The target is a bacterial protein containing a thioredoxin-like fold domain. Its binding site spans strands, a neighboring helix and the loops around them.

Target sequence: MPRNPQFEGSVHAPEFPRDSVWLNTAKPISIRELEGKIVLLDFWTYCCINCLHVLPELKTLERKYREELVVLGVHSGKFTTEKETASIASAIDRYEIEHPVINDHDFQVWQSCGIRAWPSFTLNNPMGRIVGTHSGEGI

Starting binder, an 83-residue helical minibinder: SREEARERAERRAREYLSDEEAWFALLSSSGSEDRDRVLFEIFAPLGYRFLELLFGGSDEESRAELEEYFRLLVRLRKEFRRR

The two are predicted to dock like this:
Amino acid sequence: MPRNPQFEGSVHAPEFPRDSVWLNTAKPISIRELEGKIVLLDFWTYCCINCLHVLPELKTLERKYREELVVLGVHSGKFTTEKETASIASAIDRYEIEHPVINDHDFQVWQSCGIRAWPSFTLNNPMGRIVGTHSGEGI
Amino acid sequence: SREEARERAERRAREYLSDEEAWFALLSSSGSEDRDRVLFEIFAPLGYRFLELLFGGSDEESRAELEEYFRLLVRLRKEFRRR
């Protein structure tokens, strides 16, 4: 486990920054409005092959568990071009991502969740507490 | 160590999966003050194992295992909402 115990099952998920840019959703999303759901944050950047390999499994789970699971993409862009909202929108279309995505160009969500590498996930329980963080850094 | 923590989480997750009905029966009899803590303690190792399998397995057995752990998380979700 990474040395970040505040995310190993005792920490409320922080709210997203107020002025964040969202894609694939009509309105910005708050952590509070997701209480009652299992919430998965998928930290990705579209040049990351390993980040893309998990998307089909996520889509299967999202379709099967529409009432129970919310997946949110957190696009923390590695290169300057990847930080541009238009470039992220093109990637969302290319990879047929259906869940909402936040443009984390300043790495605020990344830092708040203690993320260190792509790809990474955080998982929240139905009370909004972070119960797990996992990075798929080189095996 | 990281490997020891991973092994403990995997062992706890397998235990919850293998004894599923016993654990849900125990939850039904638990007092409300401890319920949220117990739910969190069961949810966390299952969640960790689910996340691990999301990265680690591409074969059908790993995908079936991932689905079983997520099914259990979904069942636990209902307990967070129970009055």

At the start, the binder's second helix lies across target strand residues including F121, L123, V131 and H134, while its third helix runs past target L61, Y65, I38 and P126. Each step edits the parent, meaning the best design so far, and is compared with it. All structures and changes in binding described here are computed predictions, not measurements.

Step 1. Does F55Y/F70K/R77K strengthen binding to the target?

Prediction: No, binding gets much weaker, and the binder has no reliable pose. In the parent, binder F55 lies against target V54, P119 and F121, F70 sits among target I38, L61, Y65 and L69, and R77 hydrogen-bonds to the target backbone at G36 and E67. Putting a charged lysine in the nonpolar surroundings of position 70 is a plausible cause, though the other edits may contribute.

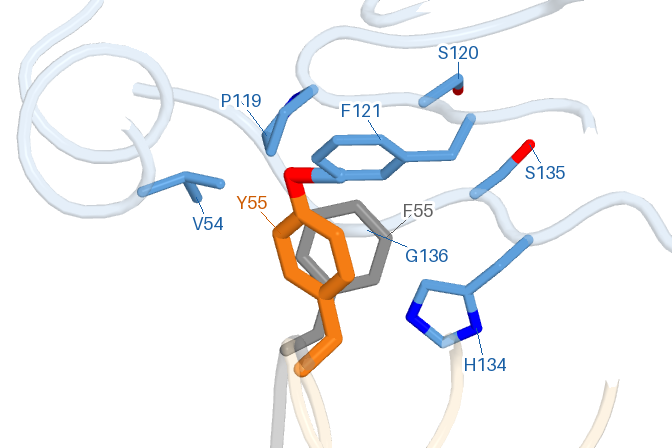
Binder F55Y, with the old side chain in gray, the new one in orange, and target residues including V54, P119, F121 and H134 in blue. Throughout, dashed lines are the polar contacts of just the one model drawn; some don't hold up in repeat predictions, and the text doesn't count them.

Step 2. Would E52Q/V74M/R77S make the design bind any differently from the parent?

Prediction: Yes, far more weakly. Binder Q52 only grazes target H134, against which the glutamate rests, while M74 adds contacts with target I38 and L69. Binder S77 keeps the hydrogen bond to target G36 but loses the one to target E67 and no longer reaches E68 or P126. A short serine may leave these loops poorly covered, and a new salt bridge from binder D36 to target R129 does not make up for the losses.

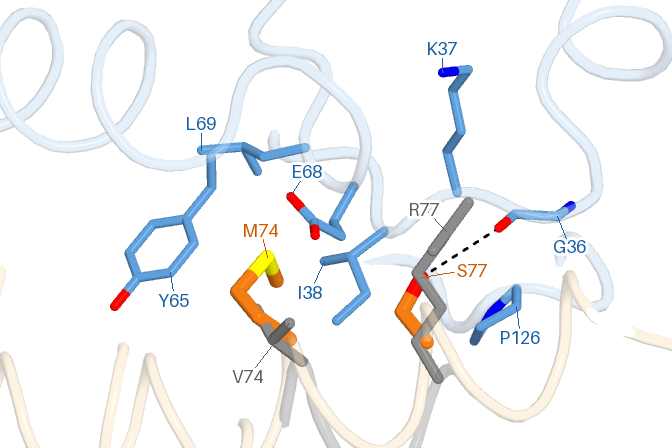
Binder R77S and V74M, with target G36, I38, Y65, E68, L69 and P126.

Step 3. If we introduce A5L/R63M/L73F, should we expect the binder to improve?

Prediction: No, expect a steep decline, with no dependable placement on the target. Binder A5, on the first helix, has no lasting target contact in the parent, R63 only brushes target E57, and L73 only brushes target I38 and L123. A rigid ring at 73 might crowd the interface, but such light contacts do not explain the result.

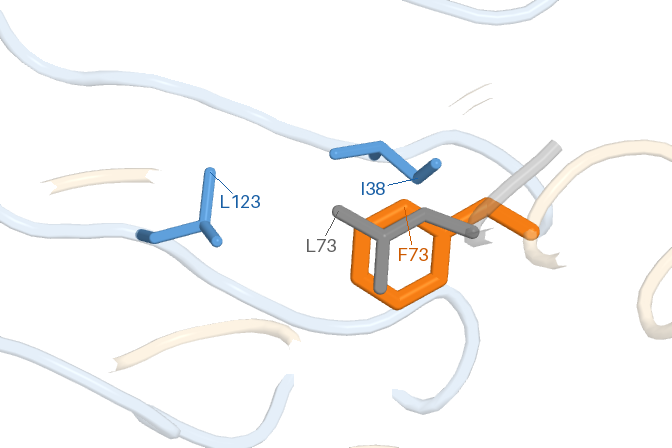
Binder L73F, with target I38 and L123.

Step 4. Is A5L/L51Y/F70V likely to improve, impair or maintain binding?

Prediction: It likely impairs binding severely, and the pose becomes uncertain. The parent's L51 rests on the target strands at F121, L123 and G132 through H134. Tyrosine may be too bulky there, while valine at 70 may be too small to span target I38, L61, Y65 and L69.

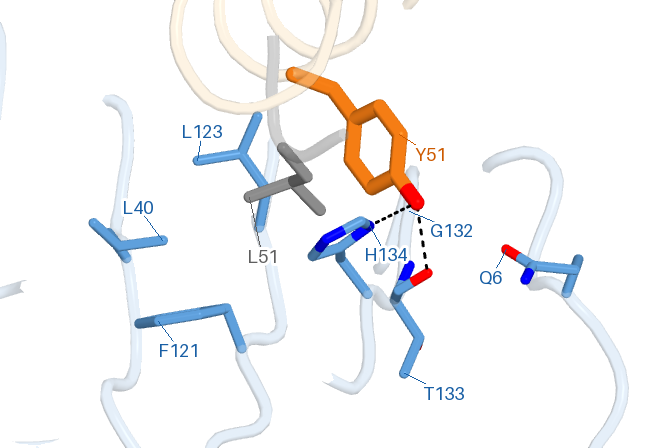
Binder L51Y, with target L40, F121, L123 and H134.

Step 5. Would F43Y/L54V disrupt binding to the target?

Prediction: Yes, binding is badly disrupted, and the binder shifts. Binder Y43 retains target N125, P126 and V131 but loses I38. The parent's L54 presses against target E57, L58 and F121, whereas valine merely skims E57 and L61. The shorter side chain probably cannot bridge the target's helix and strand, and the added hydroxyl at 43 may also be a poor fit.

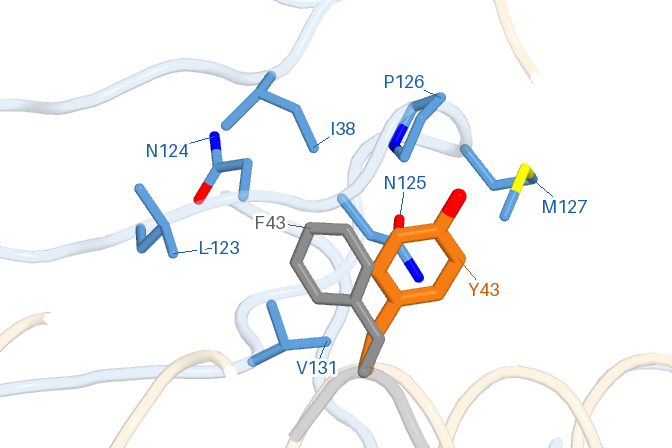
Binder F43Y, with target I38, N125, P126 and V131.

Step 6. Relative to the parent, would F50L/R77Y be expected to raise or lower binding?

Prediction: Lower it, most likely by a lot. Binder position 50 keeps target L123 but loses L61. Binder Y77 still hydrogen-bonds to target G36, yet gives up the bond to target E67 and the contacts with I38 and E68. A stiff ring may follow these loops less well than a flexible arginine, although the two edits cannot be separated.

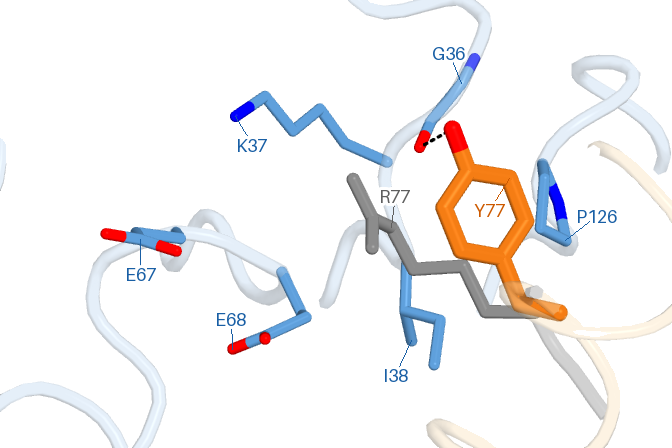
Binder R77Y, with target G36, I38, E67, E68 and P126.

Step 7. Does F40R/V74A strengthen the binder's hold on the target?

Prediction: No, the hold becomes much weaker, and no trustworthy pose emerges. In the parent, binder F40 covers target G9 and V131, and V74 meets target Y65 and E68. One edit trades an aromatic ring for a charge and the other trims a side chain, so nonpolar contact is plausibly lost on both binding helices.

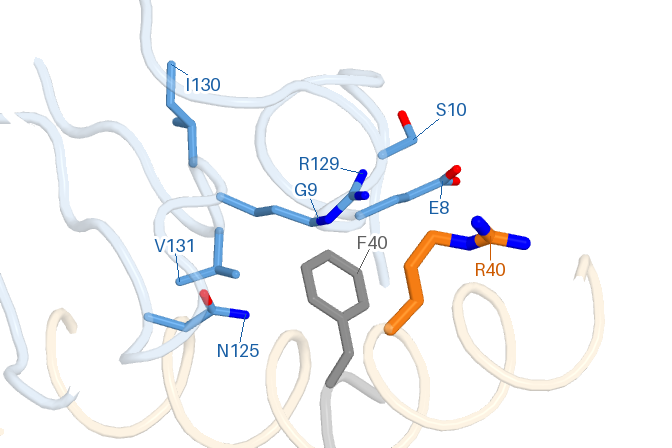
Binder F40R, with target G9, S10, R129 and V131.

Step 8. Would R2L/V74I leave binding any different from the parent's?

Prediction: Yes, it is far weaker, and the binder cannot be placed with confidence. The parent's R2, on the first helix, only grazes target E137, and isoleucine adds a single carbon beside target Y65 and E68. Position 74 may have little room to spare, but the contacts do not account for so large a drop.

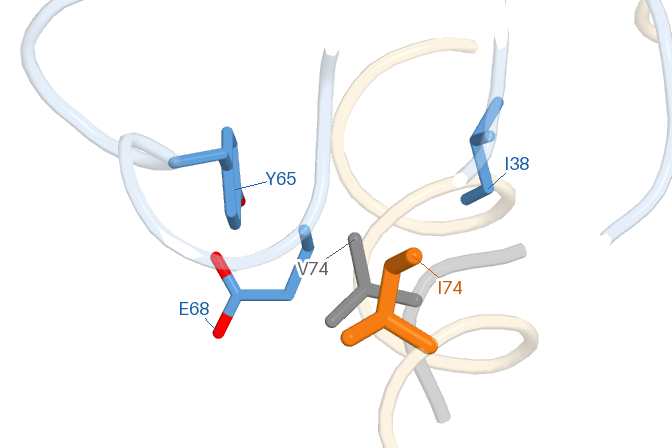
Binder V74I laid onto the parent's pose, with target I38, Y65 and E68.

Step 9. Should we expect an improvement from D36L/F70D?

Prediction: No, expect a large decline and an unresolved pose. Binder D36 touches target M127 in the parent, a neighbor that leucine could reasonably suit. Aspartate at 70 is the likelier problem, since it removes the ring and brings a charge to target I38, L61 and L69, where shedding its surrounding water would be costly.

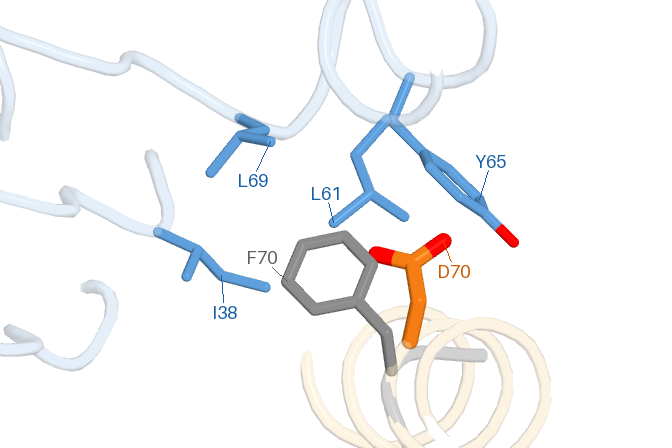
Binder F70D laid onto the parent's pose, with target I38, L61, Y65 and L69.

Step 10. Does Y48A/F70Y/R77I improve, impair or maintain binding?

Prediction: It likely impairs binding greatly, leaving no convincing pose. Alanine at binder position 48 removes the ring that meets target H134, tyrosine at 70 brings a hydroxyl to a largely nonpolar patch, and the isoleucine side chain at 77 cannot hydrogen-bond to the target backbone. Any of these could contribute.

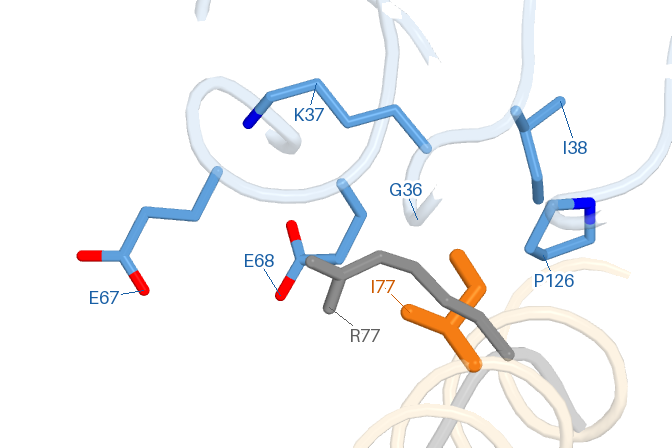
Binder R77I, with target G36, I38, E67, E68 and P126.

Step 11. Would F55I/L73M disrupt binding?

Prediction: No, it enhances binding, and this design becomes the parent. Binder I55 keeps target F121, H134, S135 and G136 while letting go of target V54 and P119. Binder M73 settles against target L123, which leucine hardly reaches. Flexible methionine may fill that space better, but neither edit is tested alone. The gain comes despite a lost salt bridge between binder E67 and target K64.

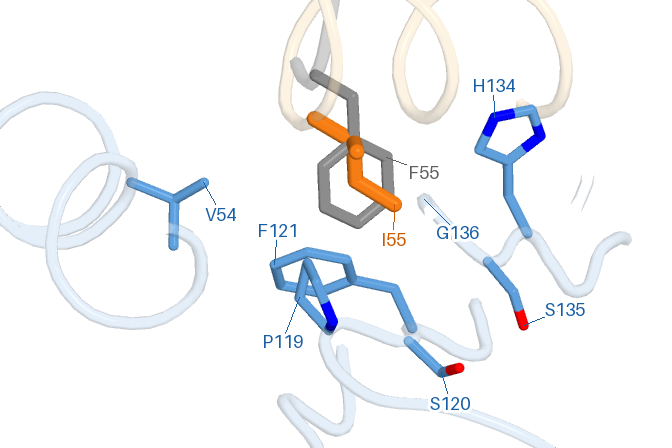
Binder F55I, with target V54, P119, F121, H134, S135 and G136.

Step 12. Would P45I/F50V/L51M be expected to raise or lower binding relative to the parent?

Prediction: Raise it, most likely, and all three edits join F55I/L73M in the new parent. Binder M51 keeps target F121 and H134 and exchanges G132 and T133 for L40, T122 and L123, while binder Y48 now covers target V131 and G132. Neither I45 nor V50 of the binder holds a lasting contact, whereas P45 grazes target F7 and F50 meets target L61. Methionine's longer reach across the strands is therefore an appealing explanation.

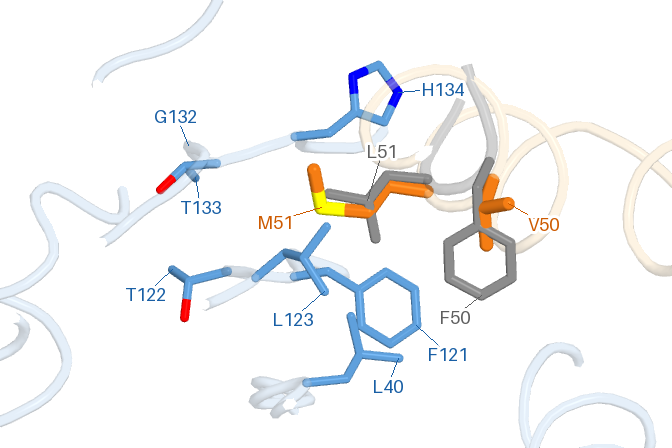
Binder L51M and F50V, with target L40, F121, T122, L123 and H134.

Step 13. Does R37V/M51E/L54K strengthen binding?

Prediction: No, binding gets far weaker, and the binder's position becomes unreliable. Binder R37 makes no regular target contact in the parent, but M51 and L54 together cover target L40, L58, F121 and L123. Two charged side chains are probably a poor match for this hydrophobic center.

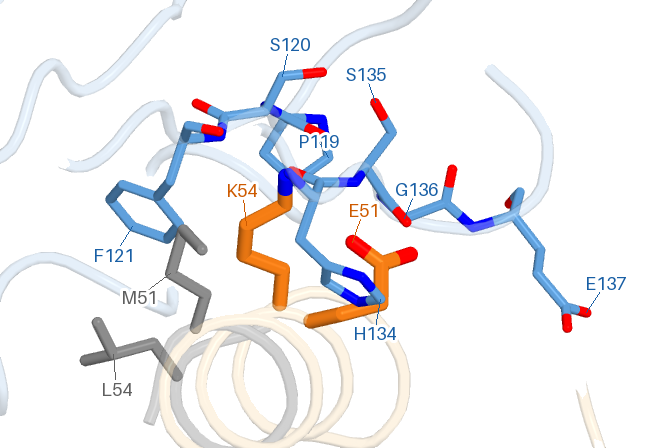
Binder M51E and L54K laid onto the parent's pose, with target P119, F121, H134 and E137.

Step 14. Would A44E/M51L/R63E make the design bind any differently from the parent?

Prediction: Yes, more weakly. Restoring leucine at binder position 51 recovers target G132 and T133 but gives up L40 and T122, and binder Y48 leaves target V131 and G132. Binder E44 rests on target V131, while E63 puts a negative charge beside target E57. The result fits a preference for methionine at 51, though charge repulsion could also explain it.

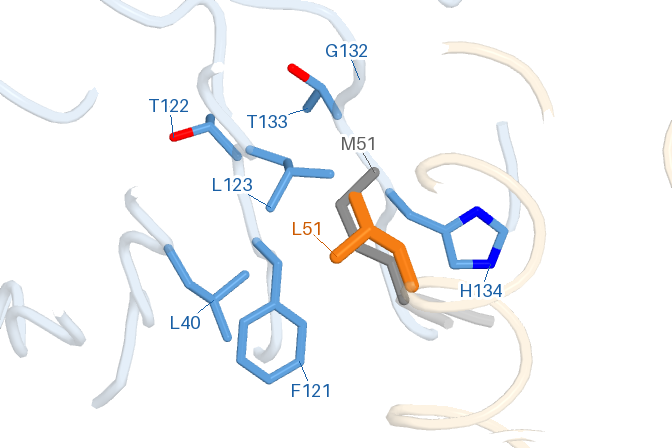
Binder M51L, with target L40, F121, T122, L123, G132 and T133.

Step 15. If we introduce R77A/F80Y, should the binder improve?

Prediction: No, expect a decline. Binder Y80 keeps target N125, P126 and M127 and adds a hydrogen bond to N125. Binder A77 touches target I38 but loses arginine's hydrogen bond to G36 and its contacts with E68 and P126. The loss at 77 may outweigh whatever the new bond offers.

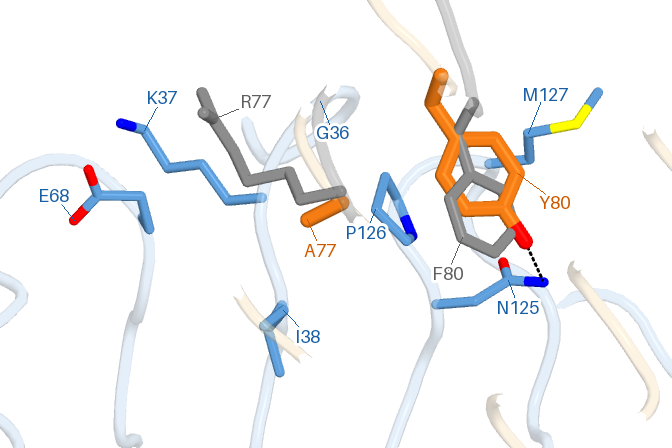
Binder F80Y and R77A, with target G36, I38, E68, N125, P126 and M127.

Step 16. Is F43N/L54W/E67S likely to improve, impair or maintain binding?

Prediction: It likely impairs binding sharply, and the pose moves. The parent's F43 fits among target I38, L123, N125, P126 and V131, while asparagine makes only glancing contacts. Binder W54 gains target L40 and L61 and loses E57, and S67 meets target Y65 and removes a like charge near target E57. Losing the ring at 43 may leave a gap, and the bulky tryptophan may push the binder aside.

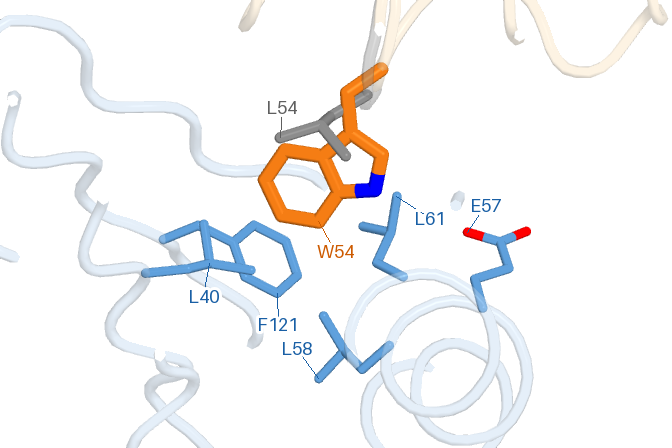
Binder L54W, with the parent laid onto the variant's pose, beside target L40, E57, L58, L61 and F121.

Step 17. Would R6M/R63E disrupt binding to the target?

Prediction: Yes, binding is heavily disrupted. Binder position 6, on the first helix, has no sustained target contact with either side chain. The parent's R63 lies against target E57, and glutamate turns this pairing of opposite charges into one of like charges. Repulsion would fit both this step and step 14, although R6M could affect the binder's own fold.

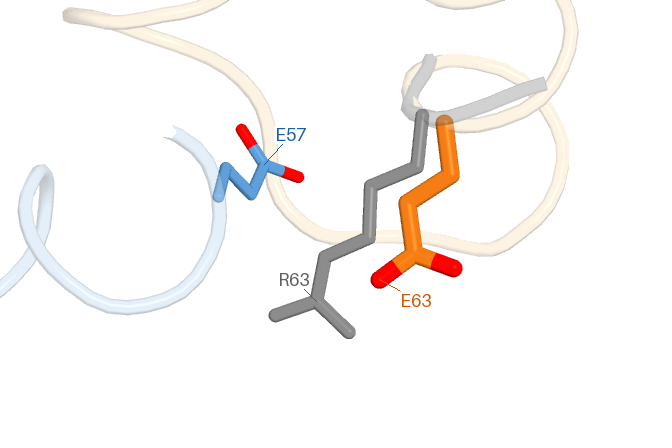
Binder R63E, with target E57.

The best design overall comes from step 12. It carries P45I/F50V/L51M/F55I/L73M, has a confidently modelled interface, and is predicted to bind better than the starting binder.

Final sequence: SREEARERAERRAREYLSDEEAWFALLSSSGSEDRDRVLFEIFAILGYRVMELLIGGSDEESRAELEEYFRLMVRLRKEFRRR

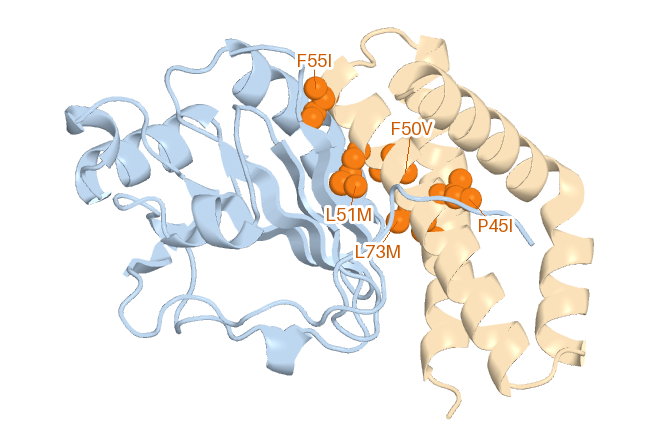
The whole final complex, with the target in pale blue, the binder in pale orange, and side chains that differ from the start as orange spheres.

For this target, the predictions favor a broad nonpolar face built from the binder's second and third helices. Because the edits always come in groups, each preference is an inference. On the second helix, the favored set is phenylalanine at 43 by target I38 and V131, flexible methionine at 51 reaching target L40 and F121 through L123, leucine at 54 between target L58 and F121, and isoleucine at 55 by target H134. Binder F40 and Y48 add aromatic contacts, whereas a ring at 50 appears dispensable.

On the third helix, the predictions favor phenylalanine at 70 among target I38, L61, Y65 and L69, methionine at 73 against target L123, and compact valine at 74, with binder F80 covering the target loop around P126. Arginine suits the margins, at 63 beside target E57 and at 77, where it hydrogen-bonds to target G36 and reaches E68 and P126.

Designs are predicted to fare worse when they put a charge at binder position 40, 51, 54 or 70, place an acid at 63, make 43 more polar, resize 54, 70 or 74, or replace the arginine at 77. An extra hydrogen bond or salt bridge does not rescue the designs that gain one, so the predictions favor preserving the nonpolar fit and the flanking arginines first.